# Side-chain changes in a nanobody designed against a halobacterial output domain-containing protein

The target is a halobacterial output domain-containing protein, possibly a single domain of it.

Target sequence: MTDRDETTTERSPDADEPARGDTFGVGVHVTETELRFVVNVPSDIDSGWTDPDEFQRLVERATWERLDQEQVLRTIATHNPVDETVFLGRITLTPDGTVVAHDLREPVFDAE

Starting nanobody, numbered sequentially along the chain: EVQLVESGGGLVQAGGSLRLSCAASGSILSLFNSGWYRQAPGKQRVVVASITFKGKITYSNSVKGRFTISRDNAKNTVYLQMNSLKPEDTAVYYCWLKGLLSGDYWGQGTQVTVSS

The predicted pose of the binder on its target:
Amino acid sequence: MTDRDETTTERSPDADEPARGDTFGVGVHVTETELRFVVNVPSDIDSGWTDPDEFQRLVERATWERLDQEQVLRTIATHNPVDETVFLGRITLTPDGTVVAHDLREPVFDAE
Amino acid sequence: EVQLVESGGGLVQAGGSLRLSCAASGSILSLFNSGWYRQAPGKQRVVVASITFKGKITYSNSVKGRFTISRDNAKNTVYLQMNSLKPEDTAVYYCWLKGLLSGDYWGQGTQVTVSS
Repeated sequence: MTDRDETTTERSPDADEPARGDTFGVGVHVTETELRFVVNVPSDIDSGWTDPDEFQRLVERATWERLDQEQVLRTIATHNPVDETVFLGRITLTPDGTVVAHDLREPVFDAE
Repeated sequence: EVQLVESGGGLVQAGGSLRLSCAASGSILSLFNSGWYRQAPGKQRVVVASITFKGKITYSNSVKGRFTISRDNAKNTVYLQMNSLKPEDTAVYYCWLKGLLSGDYWGQGTQVTVSS
């Protein structure tokens, strides 16, 4: 079967070829003085990443481009206790910073 | 861009009081760690009082019981009420603020001079 959906778009989530990227879990860890963005790095990174600090920056940037950073941080700072890690979901990136997939969610606060 | 504007410094006699204010502006400052540092002539800048974004307050031993840090989140303003002032409190006082995921910001400093 050679029916491939090749388009002029360099970044196509519907491309027949497997996406060249790795999937990272992302969250926010609460300390007394910080909300730390944390990245769960897959043990089998396979996309040619050369700089660990580079994927940290790219993952974080891509996450905040898709979530409302101020609202997320306000919710977590207000409602989550110190020493908790709040899971925000997963994001798949290539080393050039292209997002090929994501499943991110803002934390929910029950205001009752 | 965070801008910090300090006010309330000046010359005061020993035993007197001053209230320092630090107004922060910028779109990212609804939640922050903050505090006051001071630098006496010829000495290193040291912490005086701090308040975390979770609300934990810490004072240096030299000011405990005399100084009170507070914060008005609606105005993005941090205060330092300084009572029972002593000549050794003479210093430039700096407001410090650290956003939850960003670096530190410092005010320009305000002089406090306590005469005997």

All structures and binding effects described here are computed and await experimental confirmation.

## 1. Ser30 to Glu and Asn33 to Asp

In the binder's CDR1, Ser30 has no steady target contact, while Asn33 rests against target Thr33 and hydrogen-bonds to its backbone. When Ser30 to Glu and Asn33 to Asp are modeled together, the complex is greatly destabilized. No reliable pose emerges. Added negative charge may be unwelcome near the target loop carrying Glu32 and Glu34, although neither change is isolated.

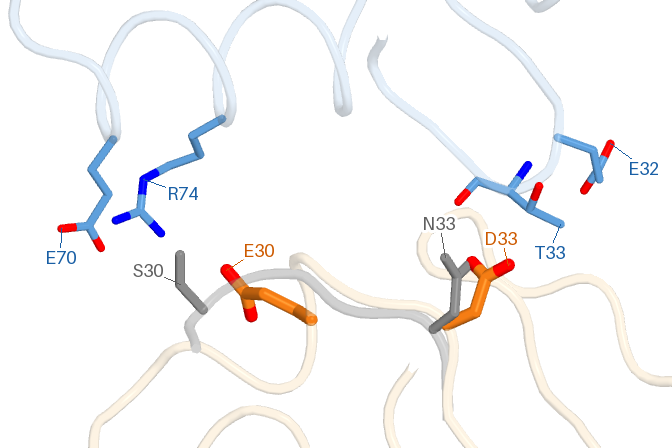
Ser30 to Glu and Asn33 to Asp, laid onto the parent pose near target Glu32, Thr33, Glu70 and Arg74, with old side chains gray, new ones orange and target residues blue. In every panel, a dashed line is a polar contact in that particular model; a bond that most other predictions lack is treated as absent in the text.

## 2. Lys54 to Leu

Lys54, in CDR2, hydrogen-bonds to the backbone of target Ala77 and Asn80 and touches Val82. Changing it to Leu probably impairs binding severely. The binder cannot be placed with confidence, plausibly because leucine has no side-chain donor for those bonds.

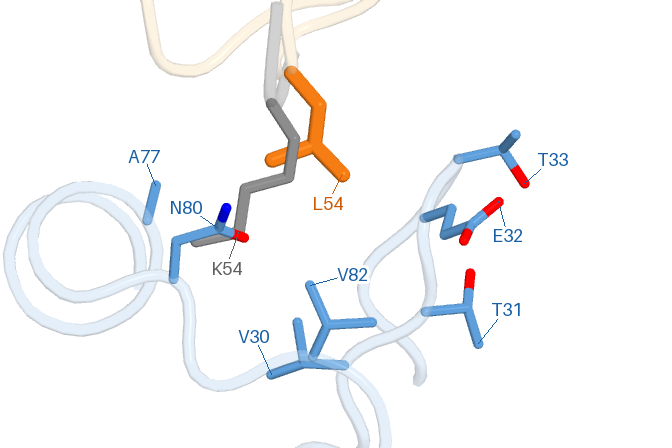
Lys54 to Leu near target Glu32, Ala77, Asn80 and Val82.

## 3. Asn33 to Ser and Lys54 to Leu

This variant combines Lys54 to Leu with Asn33 to Ser, altering both residues that hydrogen-bond through their side chains to the target backbone. Once both changes are made, the predicted interaction is undermined.

The pose shifts. Ser33 keeps the bond to target Thr33 and Leu54 touches Asn80, but binder Thr52 and Phe53 lose target Glu32. New contacts at target Glu70, Leu73 and Phe37 apparently do not compensate. Why the pair suffers less than Leu54 alone is unclear.

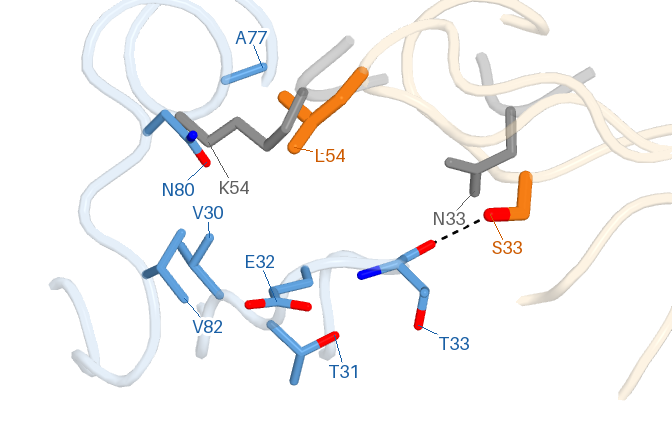
Asn33 to Ser and Lys54 to Leu near target Thr33, Ala77 and Asn80.

## 4. Leu100 to Met

Leu100, in CDR3, lies against Leu35 on a target strand. With Leu100 changed to Met, predicted affinity is similar to that of the parent sequence, the best design so far. Methionine keeps the same contact, so one flexible hydrophobic residue seems to substitute for another. The change is not retained.

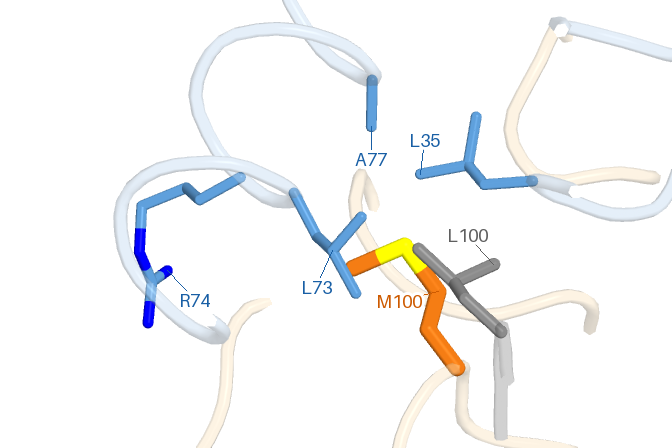
Leu100 to Met near target Leu35 and Leu73.

## 5. Leu31 to Phe

Leu31, in CDR1, leans on Arg74 in a target helix. Against the target, the Leu31 to Phe variant is predicted to perform better than its parent.

The ring spans target Leu73, Arg74 and Ala77, probably covering more nonpolar helix surface. The pose also shifts: binder Ile28 meets target Glu70, and Lys54 forms a salt bridge with target Glu32, which Thr52 releases. Binder Asn33 no longer packs against target Thr33. Phe31 is carried forward.

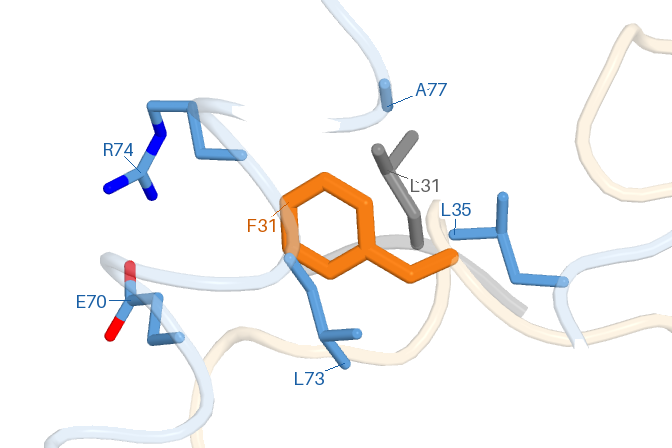
Leu31 to Phe near target Leu73, Arg74 and Ala77, with the old binder laid onto the new pose.

## 6. Leu100 to Val

Binder Leu100 now touches target Leu35 and Leu73, and its backbone hydrogen-bonds to that of Phe37. When Leu100 to Val is modeled, the complex is strongly destabilized. No credible pose remains, perhaps because the short, branched valine cannot reach across both target leucines.

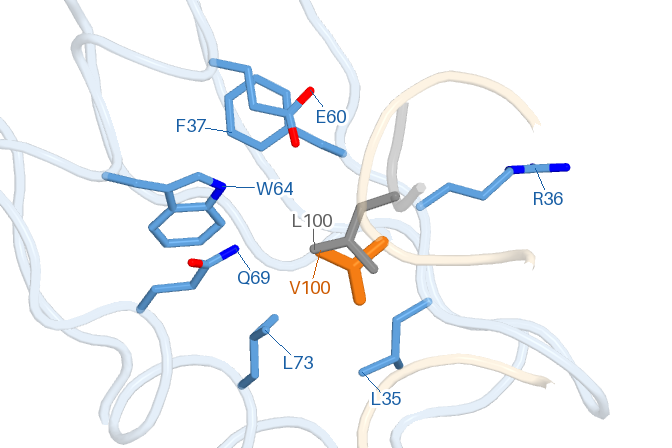
Leu100 to Val near target Leu35, Phe37 and Leu73.

## 7. Leu100 to Tyr

The same binder residue, seated against target Leu35 and Leu73, is changed to tyrosine. Leu100 to Tyr probably weakens binding greatly. The binder again has no dependable placement. Burying a hydroxyl in nonpolar surroundings could be costly, or the ring may fit this parent poorly.

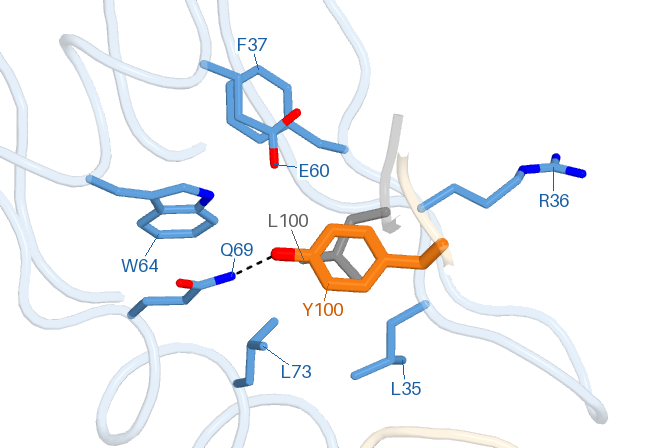
Leu100 to Tyr near target Leu35, Phe37, Trp64 and Leu73.

## 8. Thr52 to Tyr and Phe53 to Met

In CDR2, Thr52 only grazes target Thr33, whereas Phe53 covers Thr33, Glu34 and Leu35. Once Thr52 to Tyr and Phe53 to Met are made, the predicted interaction is severely undermined. No convincing pose is found. Crowding at position 52, loss of the ring at 53, or both could be responsible.

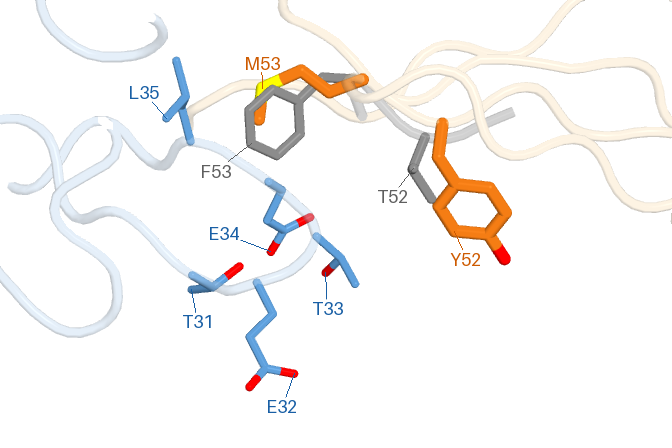
Thr52 to Tyr and Phe53 to Met near target Thr33, Glu34 and Leu35.

## 9. Leu101 to Phe

Leu101, in CDR3, sits between target Phe37 and the helix bearing Gln56, Arg57 and Glu60. For the Leu101 to Phe variant, computed affinity is far below the parent's. The pose becomes uncertain, suggesting that this space suits leucine better than a larger, rigid ring.

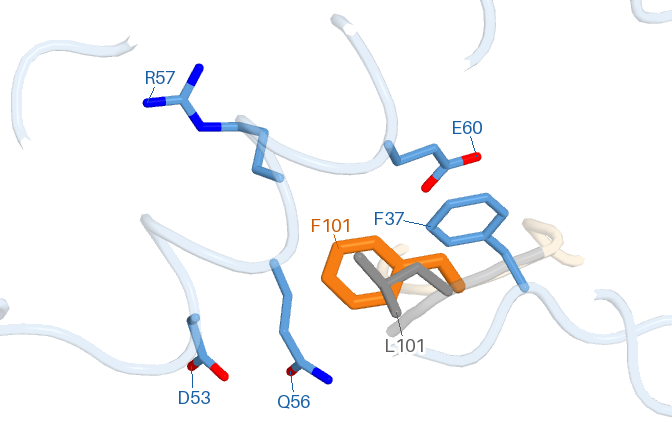
Leu101 to Phe near target Phe37, Gln56, Arg57 and Glu60.

## 10. Phe53 to Trp

Binder Phe53 lies along target Thr33, Glu34 and Leu35, where a loop joins a strand. The Phe53 to Trp variant is predicted to outperform its parent against the target.

Tryptophan keeps those contacts, reaches target Val30 and Ala77, and hydrogen-bonds to the backbone of Thr31. Its broader ring and NH donor probably outweigh the packing lost between binder Lys54 and target Glu32. Trp53 joins Phe31 in the parent sequence.

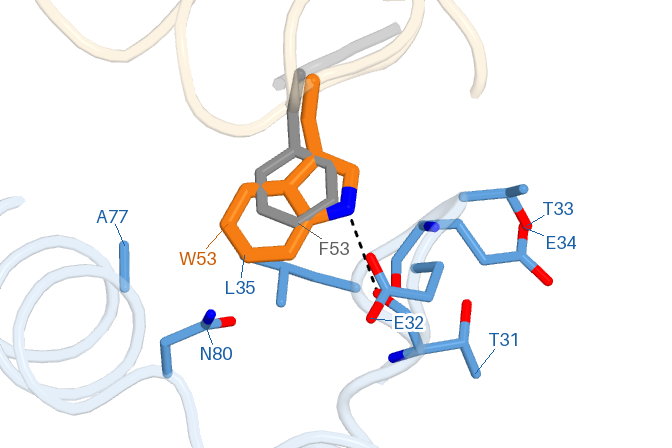
Phe53 to Trp near target Thr31, Thr33, Leu35 and Ala77.

## 11. Trp53 to Tyr and Leu100 to Pro

Binder Trp53 extends from the target's Val30–Leu35 segment to Ala77, while Leu100 touches target Leu35, Leu73 and the Phe37 backbone. When Trp53 to Tyr and Leu100 to Pro are modeled, the complex is greatly destabilized.

Tyr53 loses target Val30, Ala77 and the Thr31 bond. Pro100 keeps leucine's contacts, but the surrounding CDR3 changes: Lys98 loses its salt bridge to target Glu34 and Leu101 leaves Phe37 and Gln56, although Ser102 gains hydrogen bonds to Glu60. Proline's constrained backbone may contribute.

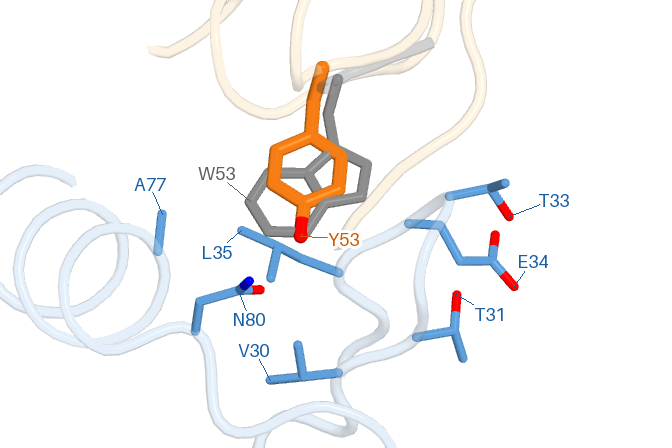
Trp53 to Tyr near target Val30, Thr31, Leu35 and Ala77.

## 12. Trp53 to Tyr

Here Trp53, with its hydrogen bond to target Thr31, is changed alone. Trp53 to Tyr probably impairs binding. Tyrosine retains only target Thr33, Glu34 and Leu35, as phenylalanine did, which supports the value of the indole's reach and donor. The milder decline implies that Pro100 adds to the damage in variant 11.

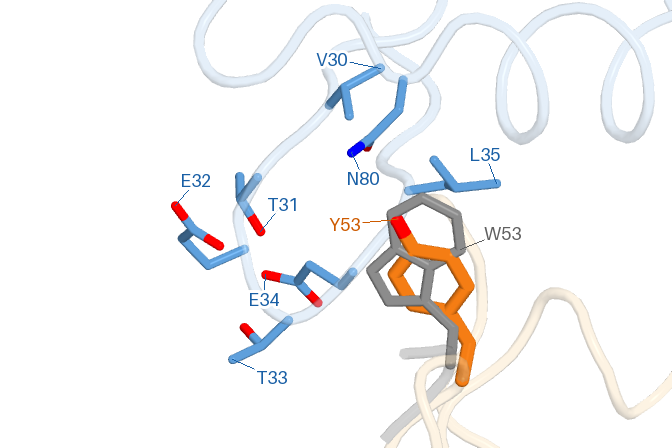
Trp53 to Tyr near target Val30, Thr31, Thr33 and Leu35.

## 13. Thr52 to Leu and Leu101 to Glu

Binder Thr52 brushes target Thr33, and Leu101 contacts target Phe37, Gln56, Arg57 and Glu60. Once Thr52 to Leu and Leu101 to Glu are made, the modeled interaction is much weaker.

Leu52 settles against target Thr33 and Leu100 reaches Trp64, but Glu101 keeps only Phe37 and Gln56, and Trp53 loses its Thr31 bond. Repulsion from target Glu60 is plausible, though the two changes cannot be separated.

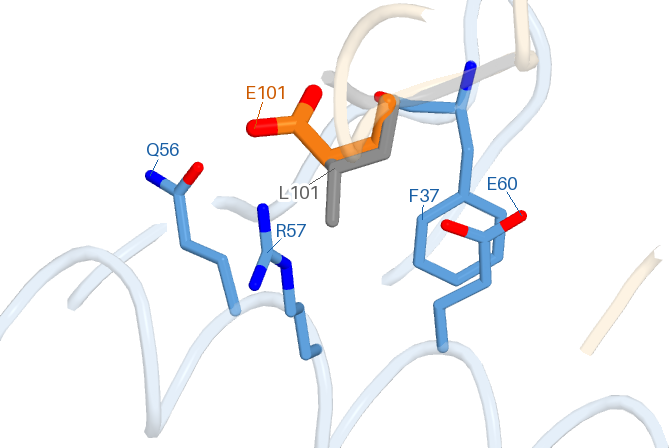
Leu101 to Glu near target Phe37, Gln56, Arg57 and Glu60.

## 14. Asn33 to Ile and Leu100 to Phe

Binder Asn33 hydrogen-bonds to the backbone of target Thr33, while Leu100 meets target Leu35, Leu73 and the Phe37 backbone. With Asn33 to Ile and Leu100 to Phe, predicted affinity is higher than the parent's.

Both hydrogen bonds give way to packing. Ile33 lies against target Thr33 and Glu34, and Phe100 contacts Leu35, Arg36, Phe37, Glu60, Trp64 and Leu73. Binder Ser27, Phe32 and Thr52 gain contacts with target Arg74, Leu73 and Thr33, respectively, while Leu101 loses Arg57.

Greater nonpolar burial probably explains the gain, but neither change can be credited alone. The contrast with Tyr100 may reflect its hydroxyl or the different residues at 33 and 53. Both changes are carried forward.

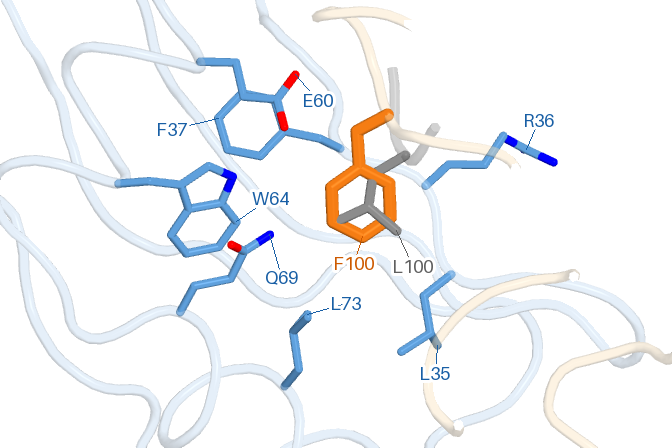
Leu100 to Phe near target Leu35, Phe37, Trp64 and Leu73.

## 15. Phe31 to Ile

Binder Phe31 covers target Leu73, Arg74 and Ala77. Against the target, the Phe31 to Ile variant is predicted to perform far worse than its parent.

Isoleucine misses Ala77, and packing thins elsewhere: binder Ile33 loses target Glu34, Thr52 loses Thr33, and Trp53 loses Val30. New hydrogen bonds to target Glu70 and Thr33 do not make up for this. The ring may help seat both CDR1 and CDR2.

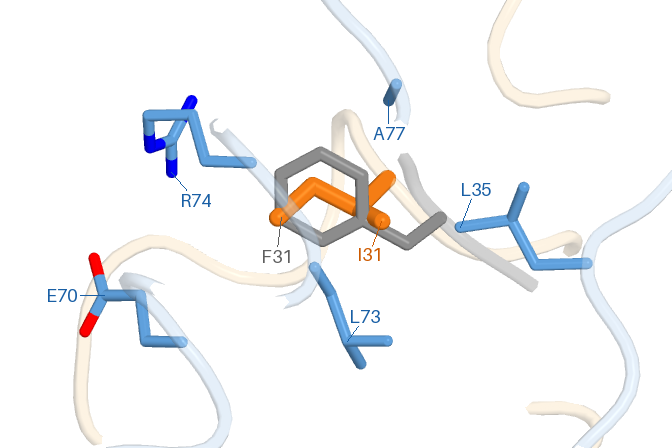
Phe31 to Ile near target Leu73, Arg74 and Ala77.

## 16. Phe32 to Tyr and Thr52 to Asn

Binder Phe32 rests on target Leu73, and Thr52 on target Thr33. When Phe32 to Tyr and Thr52 to Asn are modeled, the complex is destabilized.

Tyr32 trades Leu73 for a hydrogen bond to target Gln69, and Asn52 adds one to the Thr33 backbone. However, Ser27 and Trp53 lose their bonds to target Arg74 and Thr31, and Phe100 loses Arg36. The new polar contacts seem to cost more than they provide.

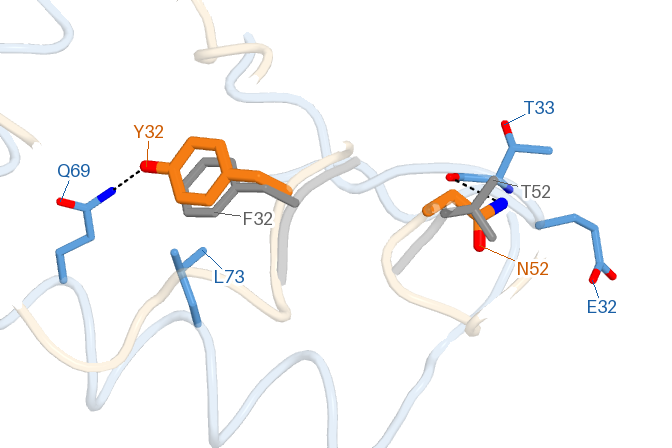
Phe32 to Tyr and Thr52 to Asn near target Thr33, Gln69 and Leu73.

## 17. Ile33 to Val

Binder Ile33 touches target Thr33 and Glu34. Ile33 to Val probably makes little difference to binding. Valine keeps only Glu34, suggesting that this position's contact with Thr33 is dispensable. The parent sequence is retained.

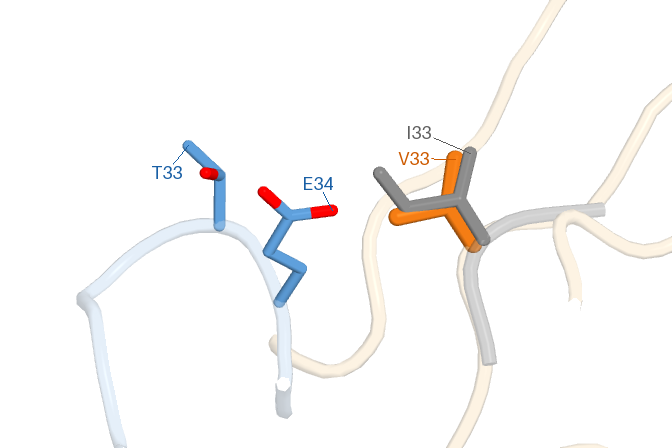
Ile33 to Val near target Thr33 and Glu34.

## What the predictions favor

The best design is variant 14, which carries Leu31 to Phe, Asn33 to Ile, Phe53 to Trp and Leu100 to Phe. Its interface is modeled with confidence, and its predicted binding is far better than that of the starting nanobody.

Final sequence: EVQLVESGGGLVQAGGSLRLSCAASGSILSFFISGWYRQAPGKQRVVVASITWKGKITYSNSVKGRFTISRDNAKNTVYLQMNSLKPEDTAVYYCWLKGFLSGDYWGQGTQVTVSS

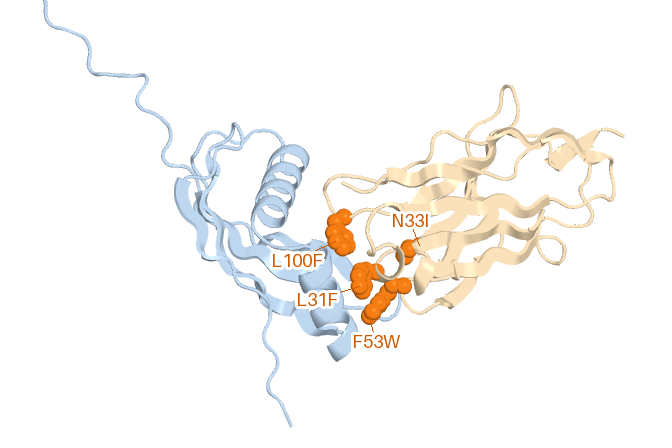
The final complex, with the target pale blue, the binder pale orange and side chains that differ from the start as orange spheres.

The predictions favor an aromatic anchor in each binder loop. Phe31 covers the target helix at Leu73, Arg74 and Ala77. Trp53 fits the Val30–Leu35 segment and bonds to the Thr31 backbone. Phe100, favored together with Ile33, occupies the surface around target Leu35, Phe37, Trp64 and Leu73. Position 33 accepts isoleucine or valine, and position 101 is best left as leucine. Around this core, binder Lys54 and Lys98 pair with target Glu32 and Glu34, while Ser27 and Ser102 hydrogen-bond to Arg74 and Glu60.

The models disfavor aliphatic residues at binder position 31, tyrosine at 53, leucine at 54, phenylalanine at 101, and valine, tyrosine or probably proline at 100. Added acidic residues and replacements of Thr52 also fare poorly, though only paired changes test them. Overall, the target appears to prefer closely fitted hydrophobic side chains, with lysines facing its acidic loop, over extra hydrogen bonds gained at the expense of packing.